Designing a nanobody against a Gnk2-homologous domain

An arginine projects from a helix of the target, a Gnk2-homologous domain-containing protein from fabids, offering both a positive charge and a long stem to pack against. Nearby lie several leucines, lysines and a strand with backbone available for hydrogen bonding.

Target sequence: MWNVEDVENPTSFNLKVKDLLSRLSNKAYANPKFYATGDLKLDSSSKLYGLAQCTRDLSGLDCKKCLDTAISELPNCCDGKRGGRVVGGSCNVRYELYHFVHA

Starting nanobody (VHH) sequence: QVQLVESGGGSVQAGGSLRLSCAASGSTFLISIMGWFRQAPGKEREGVAALYTDSGSTYYADSVKGRFTVSLDNAKNTVYLQMNSLKPEDTALYYCAADTISVSDGPFYLYADYWGQGTQVTVSA

A model of the two together, with the target as the first chain:
Amino acid sequence: MWNVEDVENPTSFNLKVKDLLSRLSNKAYANPKFYATGDLKLDSSSKLYGLAQCTRDLSGLDCKKCLDTAISELPNCCDGKRGGRVVGGSCNVRYELYHFVHA
Amino acid sequence: QVQLVESGGGSVQAGGSLRLSCAASGSTFLISIMGWFRQAPGKEREGVAALYTDSGSTYYADSVKGRFTVSLDNAKNTVYLQMNSLKPEDTALYYCAADTISVSDGPFYLYADYWGQGTQVTVSA
């Protein structure tokens, strides 16, 4: 398995994933679209990309709860992996080392 | 770590202009967004202008559109806020801010990783 963080420091990588997805979650549940994407720089040539999303029928509080739970489950599915996705009943979070969101 | 130092604040009469500067130092390659917030006495801090460092895209609060311009000098790691046609309502403490995460879709989602100390702008009637 090849990944920038797998070669150097998986613990640091996992922290960056959590940071990115938590920041996107905070934006998503406060936004009428219940949707946020973004990225952070890993080094001069690579980025970590993320997405957080709820179904639009949730309240802001229920969206926040769903996203918080999904983020808490990342270590169970995705520790050290190049990409991952956690799908709740009404929300999901996702991260990849490539741009996967198209406008 | 990133440090931000503002300068250029001062007093001016209504209709006047000021240019604020914010020099960034440290691990500046991690910065994805730079911008300006302001806080008037008794009011909440509000976003004024922001710039995405990679694309050069800019965002402005409705209250300053057409009067303020944010720009970046990459060689100096310095962001500027050109403030024209100043009004007494622009009186506030102005903060430079920087964020390491680029968030799509919406102005002033910036709740930043790094903040300057602030520079005072006072506009007399």
């Amino acid at each position: 398995m090849w990944n920038v963080e797998d070669v150097e420091n998986p613990t640091s990588f996992n922290l960056k994933v959590k940071d990115l997805l938590s920041r996107l979650s905070n934006k998503a549940y406060a936004n009428p679209k219940f949707y946020a994407t973004g990225d952070l720089k890993l080094d001069s040539s690579s980025k970590l990309y993320g997405l957080a999303q709820c179904t639009r029928d949730l309240s802001g509080l229920d969206c926040k709860k769903c996203l918080d739970t999904a983020i808490s489950e990342l270590p169970n599915c995705c520790d050290g992996k190049r990409g991952g996705r956690v799908v709740g009943g009404s929300c999901n979070v996702r991260y990849e080392l490539y741009h996967f969101v198209h406008a | 770590q990133v440090q931000l130092v503002e300068s250029g604040g001062g007093s001016v009469q209504a209709g006047g202009s000021l240019r604020l500067s914010c020099a960034a130092s440290g691990s500046t390659f991690l910065i994805s967004i730079m911008g300006w917030f302001r806080q008037a006495p008794g009011k909440e801090r509000e976003g004024v202008a922001a710039l995405y460092t990679d694309s050069g895209s800019t965002y402005y609060a409705d209250s300053v559109k057409g009067r303020f311009t944010v720009s970046l000098d990459n060689a100096k790691n310095t962001v500027y806020l050109q403030m024209n046609s100043l009004k007494p309502e622009d009186t506030a403490l102005y903060y430079c801010a920087a964020d390491t995460i680029s968030v799509s879709d919406g102005p002033f989602y910036l709740y930043a990783d790094y903040w300057g100390q602030g520079t005072q702008v006072t506009v007399s009637a």

Numbering runs sequentially along each chain, without an antibody scheme, and the arginine is target Arg23. All structures and outcomes here are computed, so superior and inferior refer to a predicted interface score, not to measured affinity. Each variant mutates the working design, which is the best binder so far and initially the starting nanobody.

1. Binder Asp54 in CDR2 forms salt bridges with target Lys41 and Lys47. In CDR3, Ile101 rests against target Asp19, Leu20, Arg23 and Leu40, and Asp105 pairs with target Lys33. How does D54S+I101P+D105S fare? Result: The variant is far inferior by the score and is discarded. It has no reliable pose. Lost charge pairing and lost packing are both plausible causes, which this variant cannot separate.

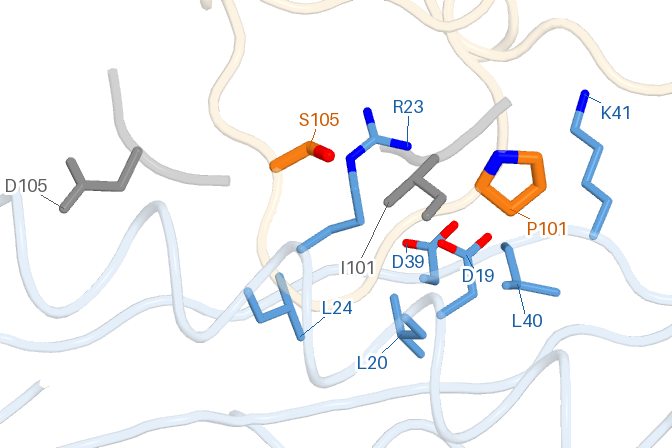
I101P+D105S is laid onto the earlier pose near target Leu20, Arg23 and Leu40, with old side chains gray, new ones orange and target residues blue. Dashes in these pictures mark polar contacts in a single prediction; the description keeps to bonds found in a majority of the models.

2. Binder Ser102 in CDR3 hydrogen-bonds to target Asp39, backbone to backbone. What happens with S102G? Result: By the score it is inferior, so serine stays. The complex cannot be modelled with confidence. Glycine has the same backbone bonding groups, but its flexibility may make the pairing harder to hold.

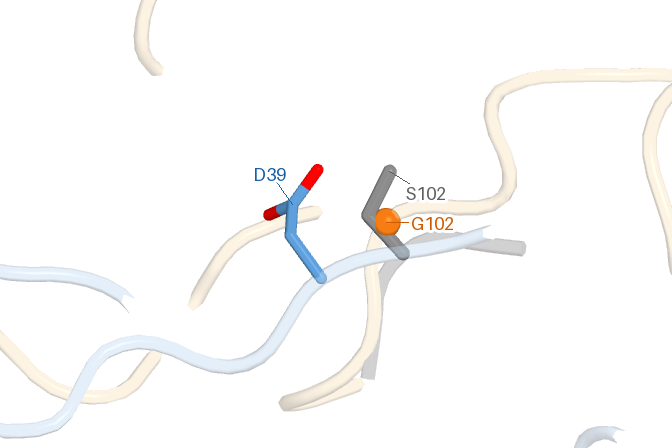
S102G is shown beside target Asp39.

3. Binder Leu30 in CDR1 grazes target Lys41, while Ile101 and Asp105 make their original contacts. What does L30N+I101V+D105S do? Result: It proves far inferior by the score and is dropped. No dependable pose emerges. Valine may underfill the space by target Leu20 and Leu40, although either accompanying mutation could also be responsible.

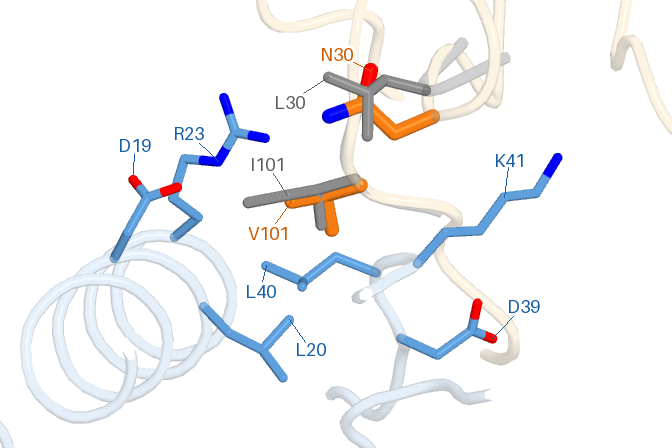
L30N+I101V appears with target Leu20, Arg23, Leu40 and Lys41.

4. The ring of binder Tyr109 in CDR3 lies against target Lys27. How does Y109D compare? Result: This variant is superior by the score and becomes the working design. Asp109 only brushes Lys27, but the backbone of binder Gly106 now hydrogen-bonds to that lysine, and binder Tyr111 meets target Arg23. A small acidic residue may let the loop settle against this positively charged helix.

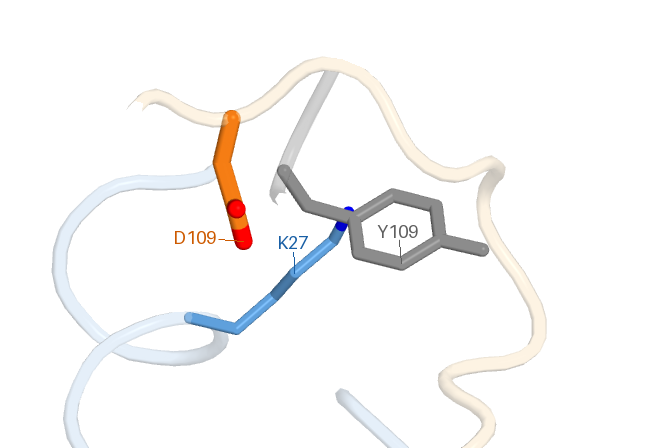
Y109D is shown with target Lys27.

5. Binder Ser102 meets target Asp39 through its backbone. What follows from S102R? Result: The score is about level, and the mutation is not kept. Arg102 retains the backbone bond and adds packing against Asp39, while binder Gly106 loses its bond to target Lys27. Alongside the glycine variant, this suggests that a steady backbone matters more here than a particular side chain.

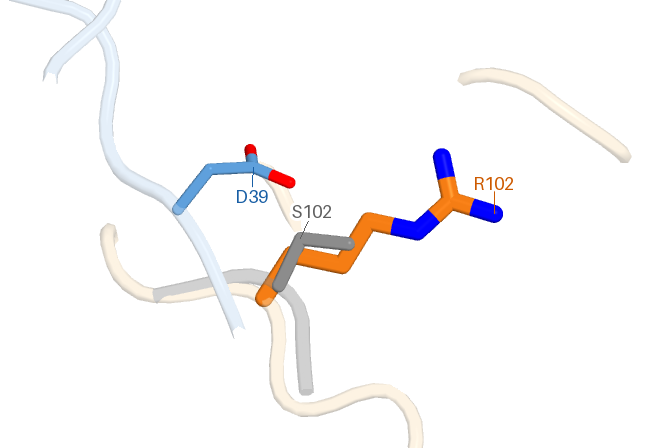
S102R appears next to target Asp39.

6. Binder Ile101 sits among target Asp19, Leu20, Arg23 and Leu40. What is the effect of I101P alone? Result: Far inferior by the score, the variant is set aside. Its placement on the target is uncertain. Proline removes a branched hydrophobic side chain and a backbone NH, probably disturbing both the packing and the neighboring strand pairing. This mutation could be enough to account for variant 1.

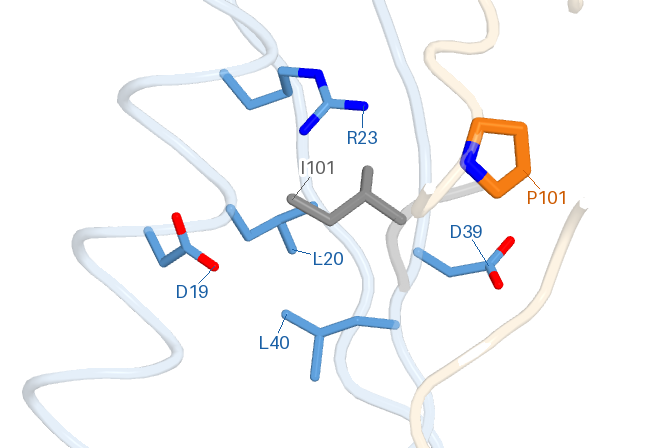
I101P is laid onto the earlier pose among target Asp19, Leu20, Arg23 and Leu40.

7. Binder Phe29 in CDR1 leans on target Asp43. How does the larger ring of F29W fare? Result: The score barely moves, and phenylalanine remains. Trp29 contacts target Leu42 and Asp43 and makes a backbone hydrogen bond to target Lys41, while binder Ile101 loses contact with target Asp19. The gains and the loss may offset each other.

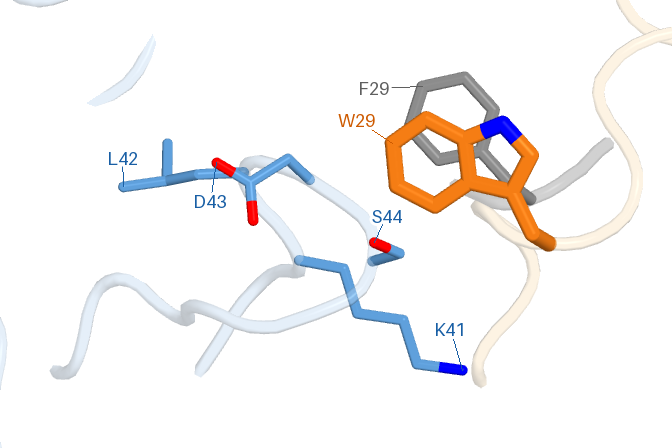
F29W is shown with target Lys41, Leu42, Asp43 and Ser44.

8. Binder Tyr111 in CDR3 packs against target Arg23. What does Y111K change? Result: The variant is comparable by the score and is not adopted. Lys111 makes only glancing contact with Arg23, which suggests that the aromatic packing is dispensable.

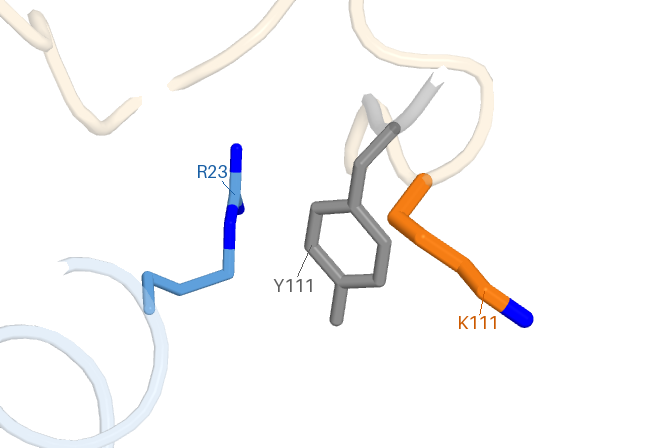
Y111K appears beside target Arg23.

9. Binder Asp54 pairs with target Lys41 and Lys47. In CDR3, Thr100 skims target Asp39, Leu40 and Lys41, and the Gly106 backbone bonds to target Lys27. What comes of D54R+T100N+G106F? Result: The score rates it far inferior, leaving the working design unchanged. There is no trustworthy pose to inspect. Repulsion between Arg54 and the target lysines is plausible, but the other mutations may contribute.

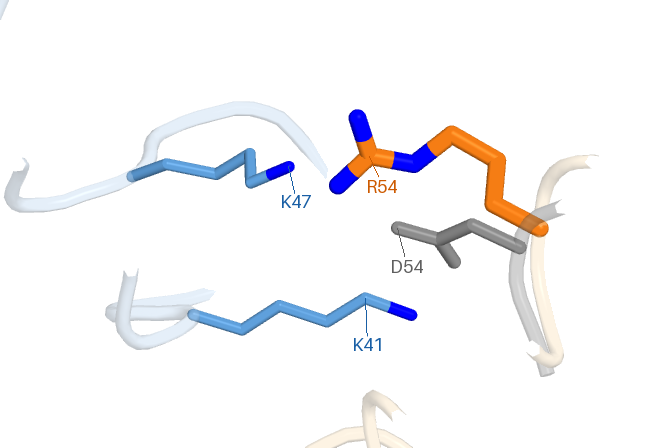
D54R is shown with target Lys41 and Lys47.

10. Binder Phe29 still rests on target Asp43. What happens when F29Y adds a hydroxyl? Result: The two designs roughly tie, so Phe29 stays. Tyr29 lightly touches target Lys41 and Asp43. Binder Thr53 gains a hydrogen bond to Lys41, and binder Gly106 loses its bond to target Lys27. Position 29 seems to accept these aromatic rings about equally.

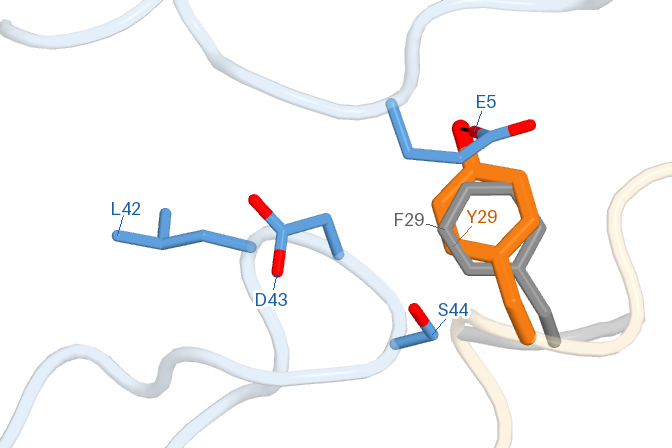
F29Y appears with target Glu5, Leu42, Asp43 and Ser44.

11. Binder Tyr111 lies against target Arg23. How does the neutral amide of Y111Q compare? Result: Superior by the score, this becomes the working design. Gln111 keeps the packing on Arg23, adds a backbone hydrogen bond to it and also bonds to target Asn26. Binder Asp109 now packs against Arg23 too, although binder Ile101 loses target Asp19 and binder Gly106 loses its bond to target Lys27. Glutamine probably supplies a polar fit to the helix that neither tyrosine nor lysine achieves.

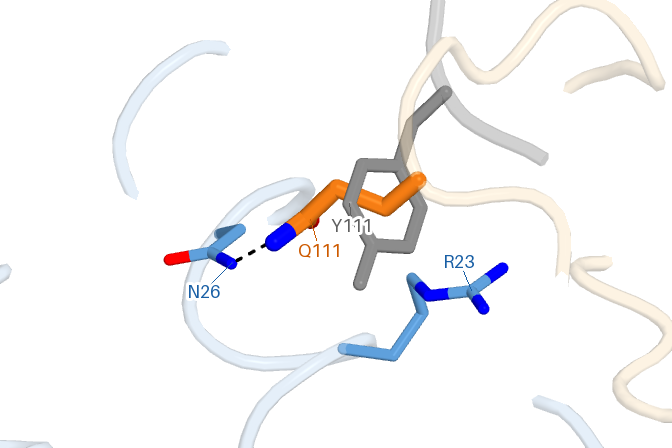
Y111Q is shown with target Arg23 and Asn26.

12. Binder Asp54 forms salt bridges with target Lys41 and Lys47. What does the similarly shaped but nonpolar side chain of D54L do? Result: It is far inferior by the score, and aspartate is retained. The prediction yields no confident arrangement. This single mutation points to a need for the negative charge, consistent with the variants carrying serine or arginine here.

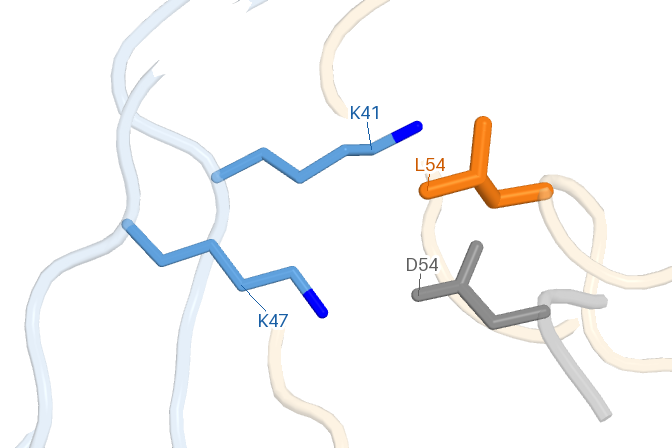
D54L appears near target Lys41 and Lys47.

13. Binder Leu30 now packs against target Lys41. What is the effect of L30E? Result: The score is essentially unchanged, and leucine stays. Glu30 forms a salt bridge with target Lys16 instead, apparently exchanging one contact for another of similar worth.

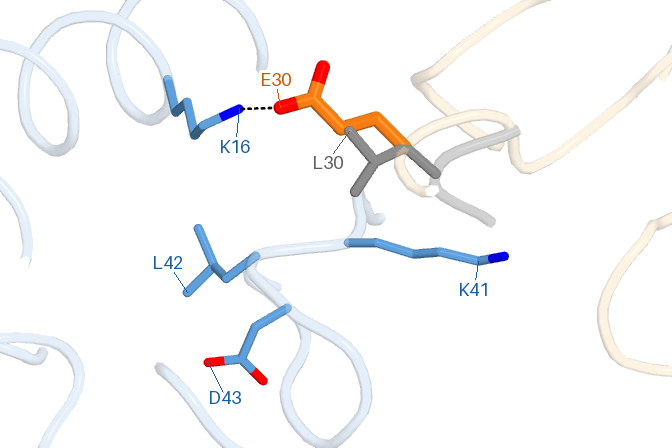
L30E is shown with target Lys16, Lys41, Leu42 and Asp43.

14. Binder Asp109 lies against target Arg23 and Lys27 and forms a salt bridge with the arginine. How does D109P fare? Result: By the score it is far inferior, and it is rejected. Pro109 has no stable target contact. Binder Gln111 shifts from target Arg23 to Lys27, binder Asp105 trades a hydrogen bond to target Asn31 for packing on target Tyr35, and binder Leu30 leaves target Lys41. Binder Ser102 gains a bond to target Asp39. Losing the charge while constraining the backbone probably spoils the loop's fit to the helix.

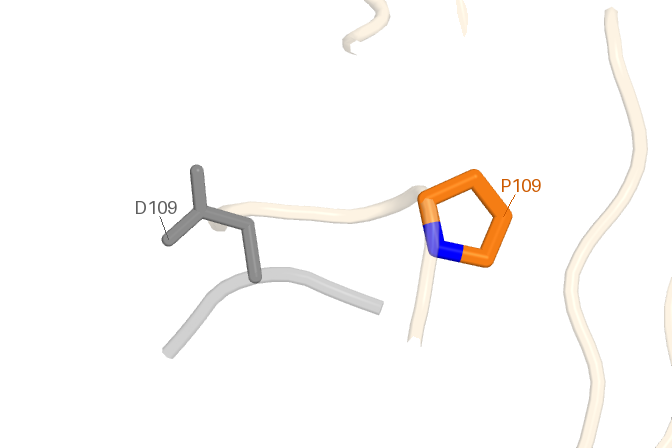
D109P is shown with the old binder laid onto the new pose and no target residue near enough to draw.

15. Binder Ser104 in CDR3 hydrogen-bonds to target Thr37 through both backbone and side chain. What follows from S104A? Result: There is little difference by the score, and serine is kept. Ala104 preserves only the bond between backbones, so the hydroxyl appears to add little.

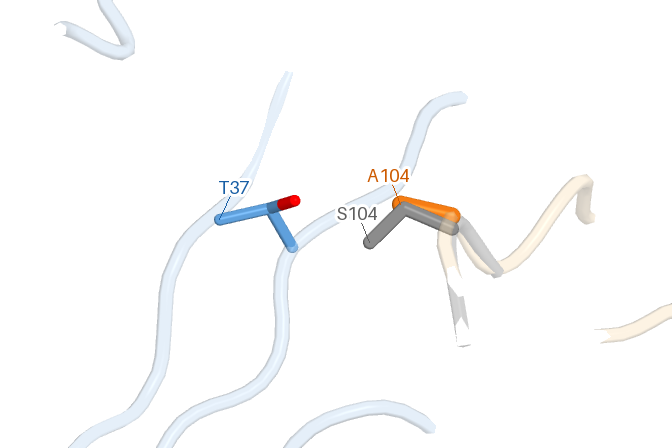
S104A appears beside target Thr37.

16. Binder Tyr52 in CDR2 and Gly106 have no lasting target contact, while Ser102 pairs with the backbone of target Asp39. What does Y52R+S102Y+G106S do? Result: The combination is superior by the score, and all three mutations are carried forward. Arg52 forms a salt bridge with Asp39, despite lying near the like charge of target Lys47. Tyr102 keeps the backbone bond and packs against Asp39, and Ser106 grazes target Lys27. Binder Val103 gains contact with target Arg23, while binder Asp109 exchanges its packing and salt bridge there for a backbone hydrogen bond. Fuller engagement of Asp39 may explain the gain, but no single mutation can be credited.

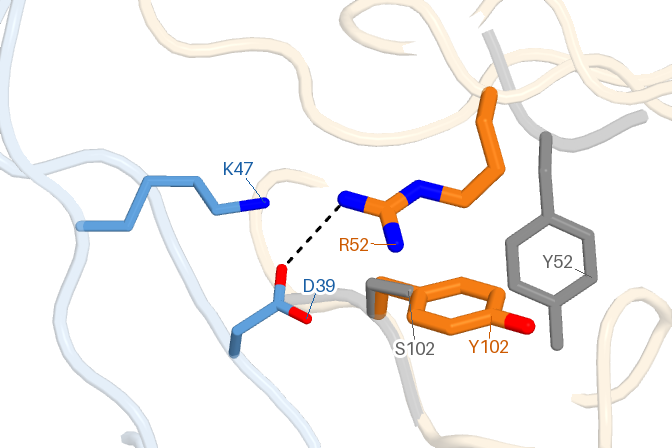
Y52R+S102Y is shown with target Asp39 and Lys47.

17. Binder Ser32 in CDR1 scarcely reaches target Asp39, Leu40 and Lys41. How does S32I compare? Result: The score places it as superior, making it the working design. Ile32 packs against those same residues. Binder Ser104 gains packing on target Thr37, while binder Tyr102 loses its packing on Asp39. The larger hydrophobic side chain probably fills space that serine leaves empty over the strand.

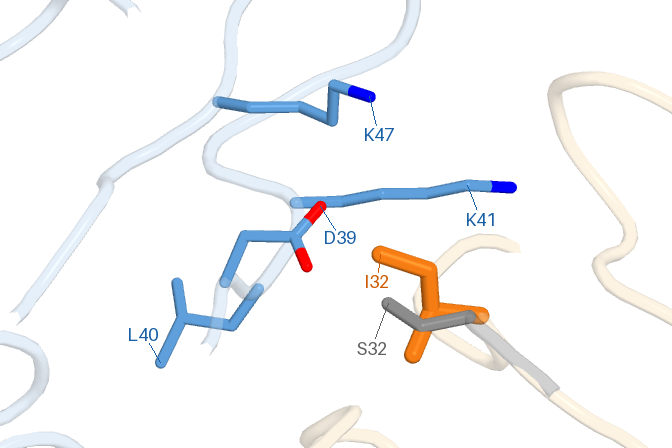
S32I appears with target Asp39, Leu40, Lys41 and Lys47.

The best design overall carries S32I+Y52R+S102Y+G106S+Y109D+Y111Q. It is far superior to the start by the score, and its interface is predicted with confidence.

Final sequence: QVQLVESGGGSVQAGGSLRLSCAASGSTFLIIIMGWFRQAPGKEREGVAALRTDSGSTYYADSVKGRFTVSLDNAKNTVYLQMNSLKPEDTALYYCAADTIYVSDSPFDLQADYWGQGTQVTVSA

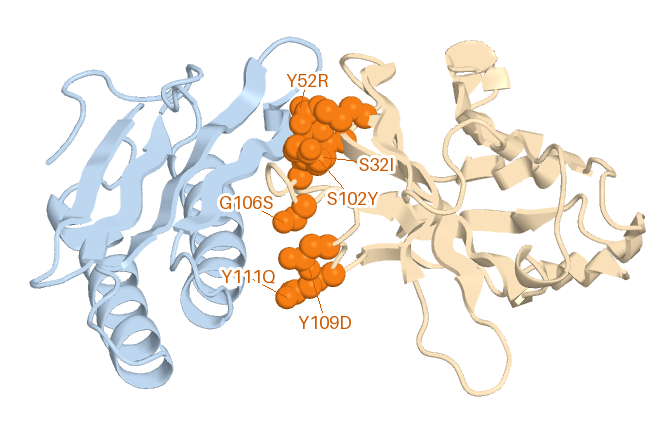
The final complex shows the target in pale blue and the binder in pale orange, with side chains that differ from the start as orange spheres.

Against this target, the predictions favor a CDR3 that spans helix and strand. Hydrophobic binder Ile101 and Val103 cover target Leu20, Arg23, Leu24 and Leu40, while binder positions 102 and 104 pair with the backbone of target Asp39 and Thr37 and allow some side-chain variety. Along the helix, acidic and amide groups are favored: binder Asp99 pairs with target Arg23, binder Asp109 pairs with target Lys27, and binder Gln111 lies against the arginine. The roles of Asp99 and Val103 rest on modelled contacts alone.

Along the strand, the predictions favor a branched hydrophobic residue at binder position 32 and aspartate at 54, facing target Lys47. Binder Arg52, Tyr102 and Ser106 are supported only as a group. Aromatic swaps at binder position 29 and glutamate at 30 make little difference. The binder changes to avoid, for predicted binding, are proline at 101 or 109, glycine at 102 and loss of the negative charge at 54.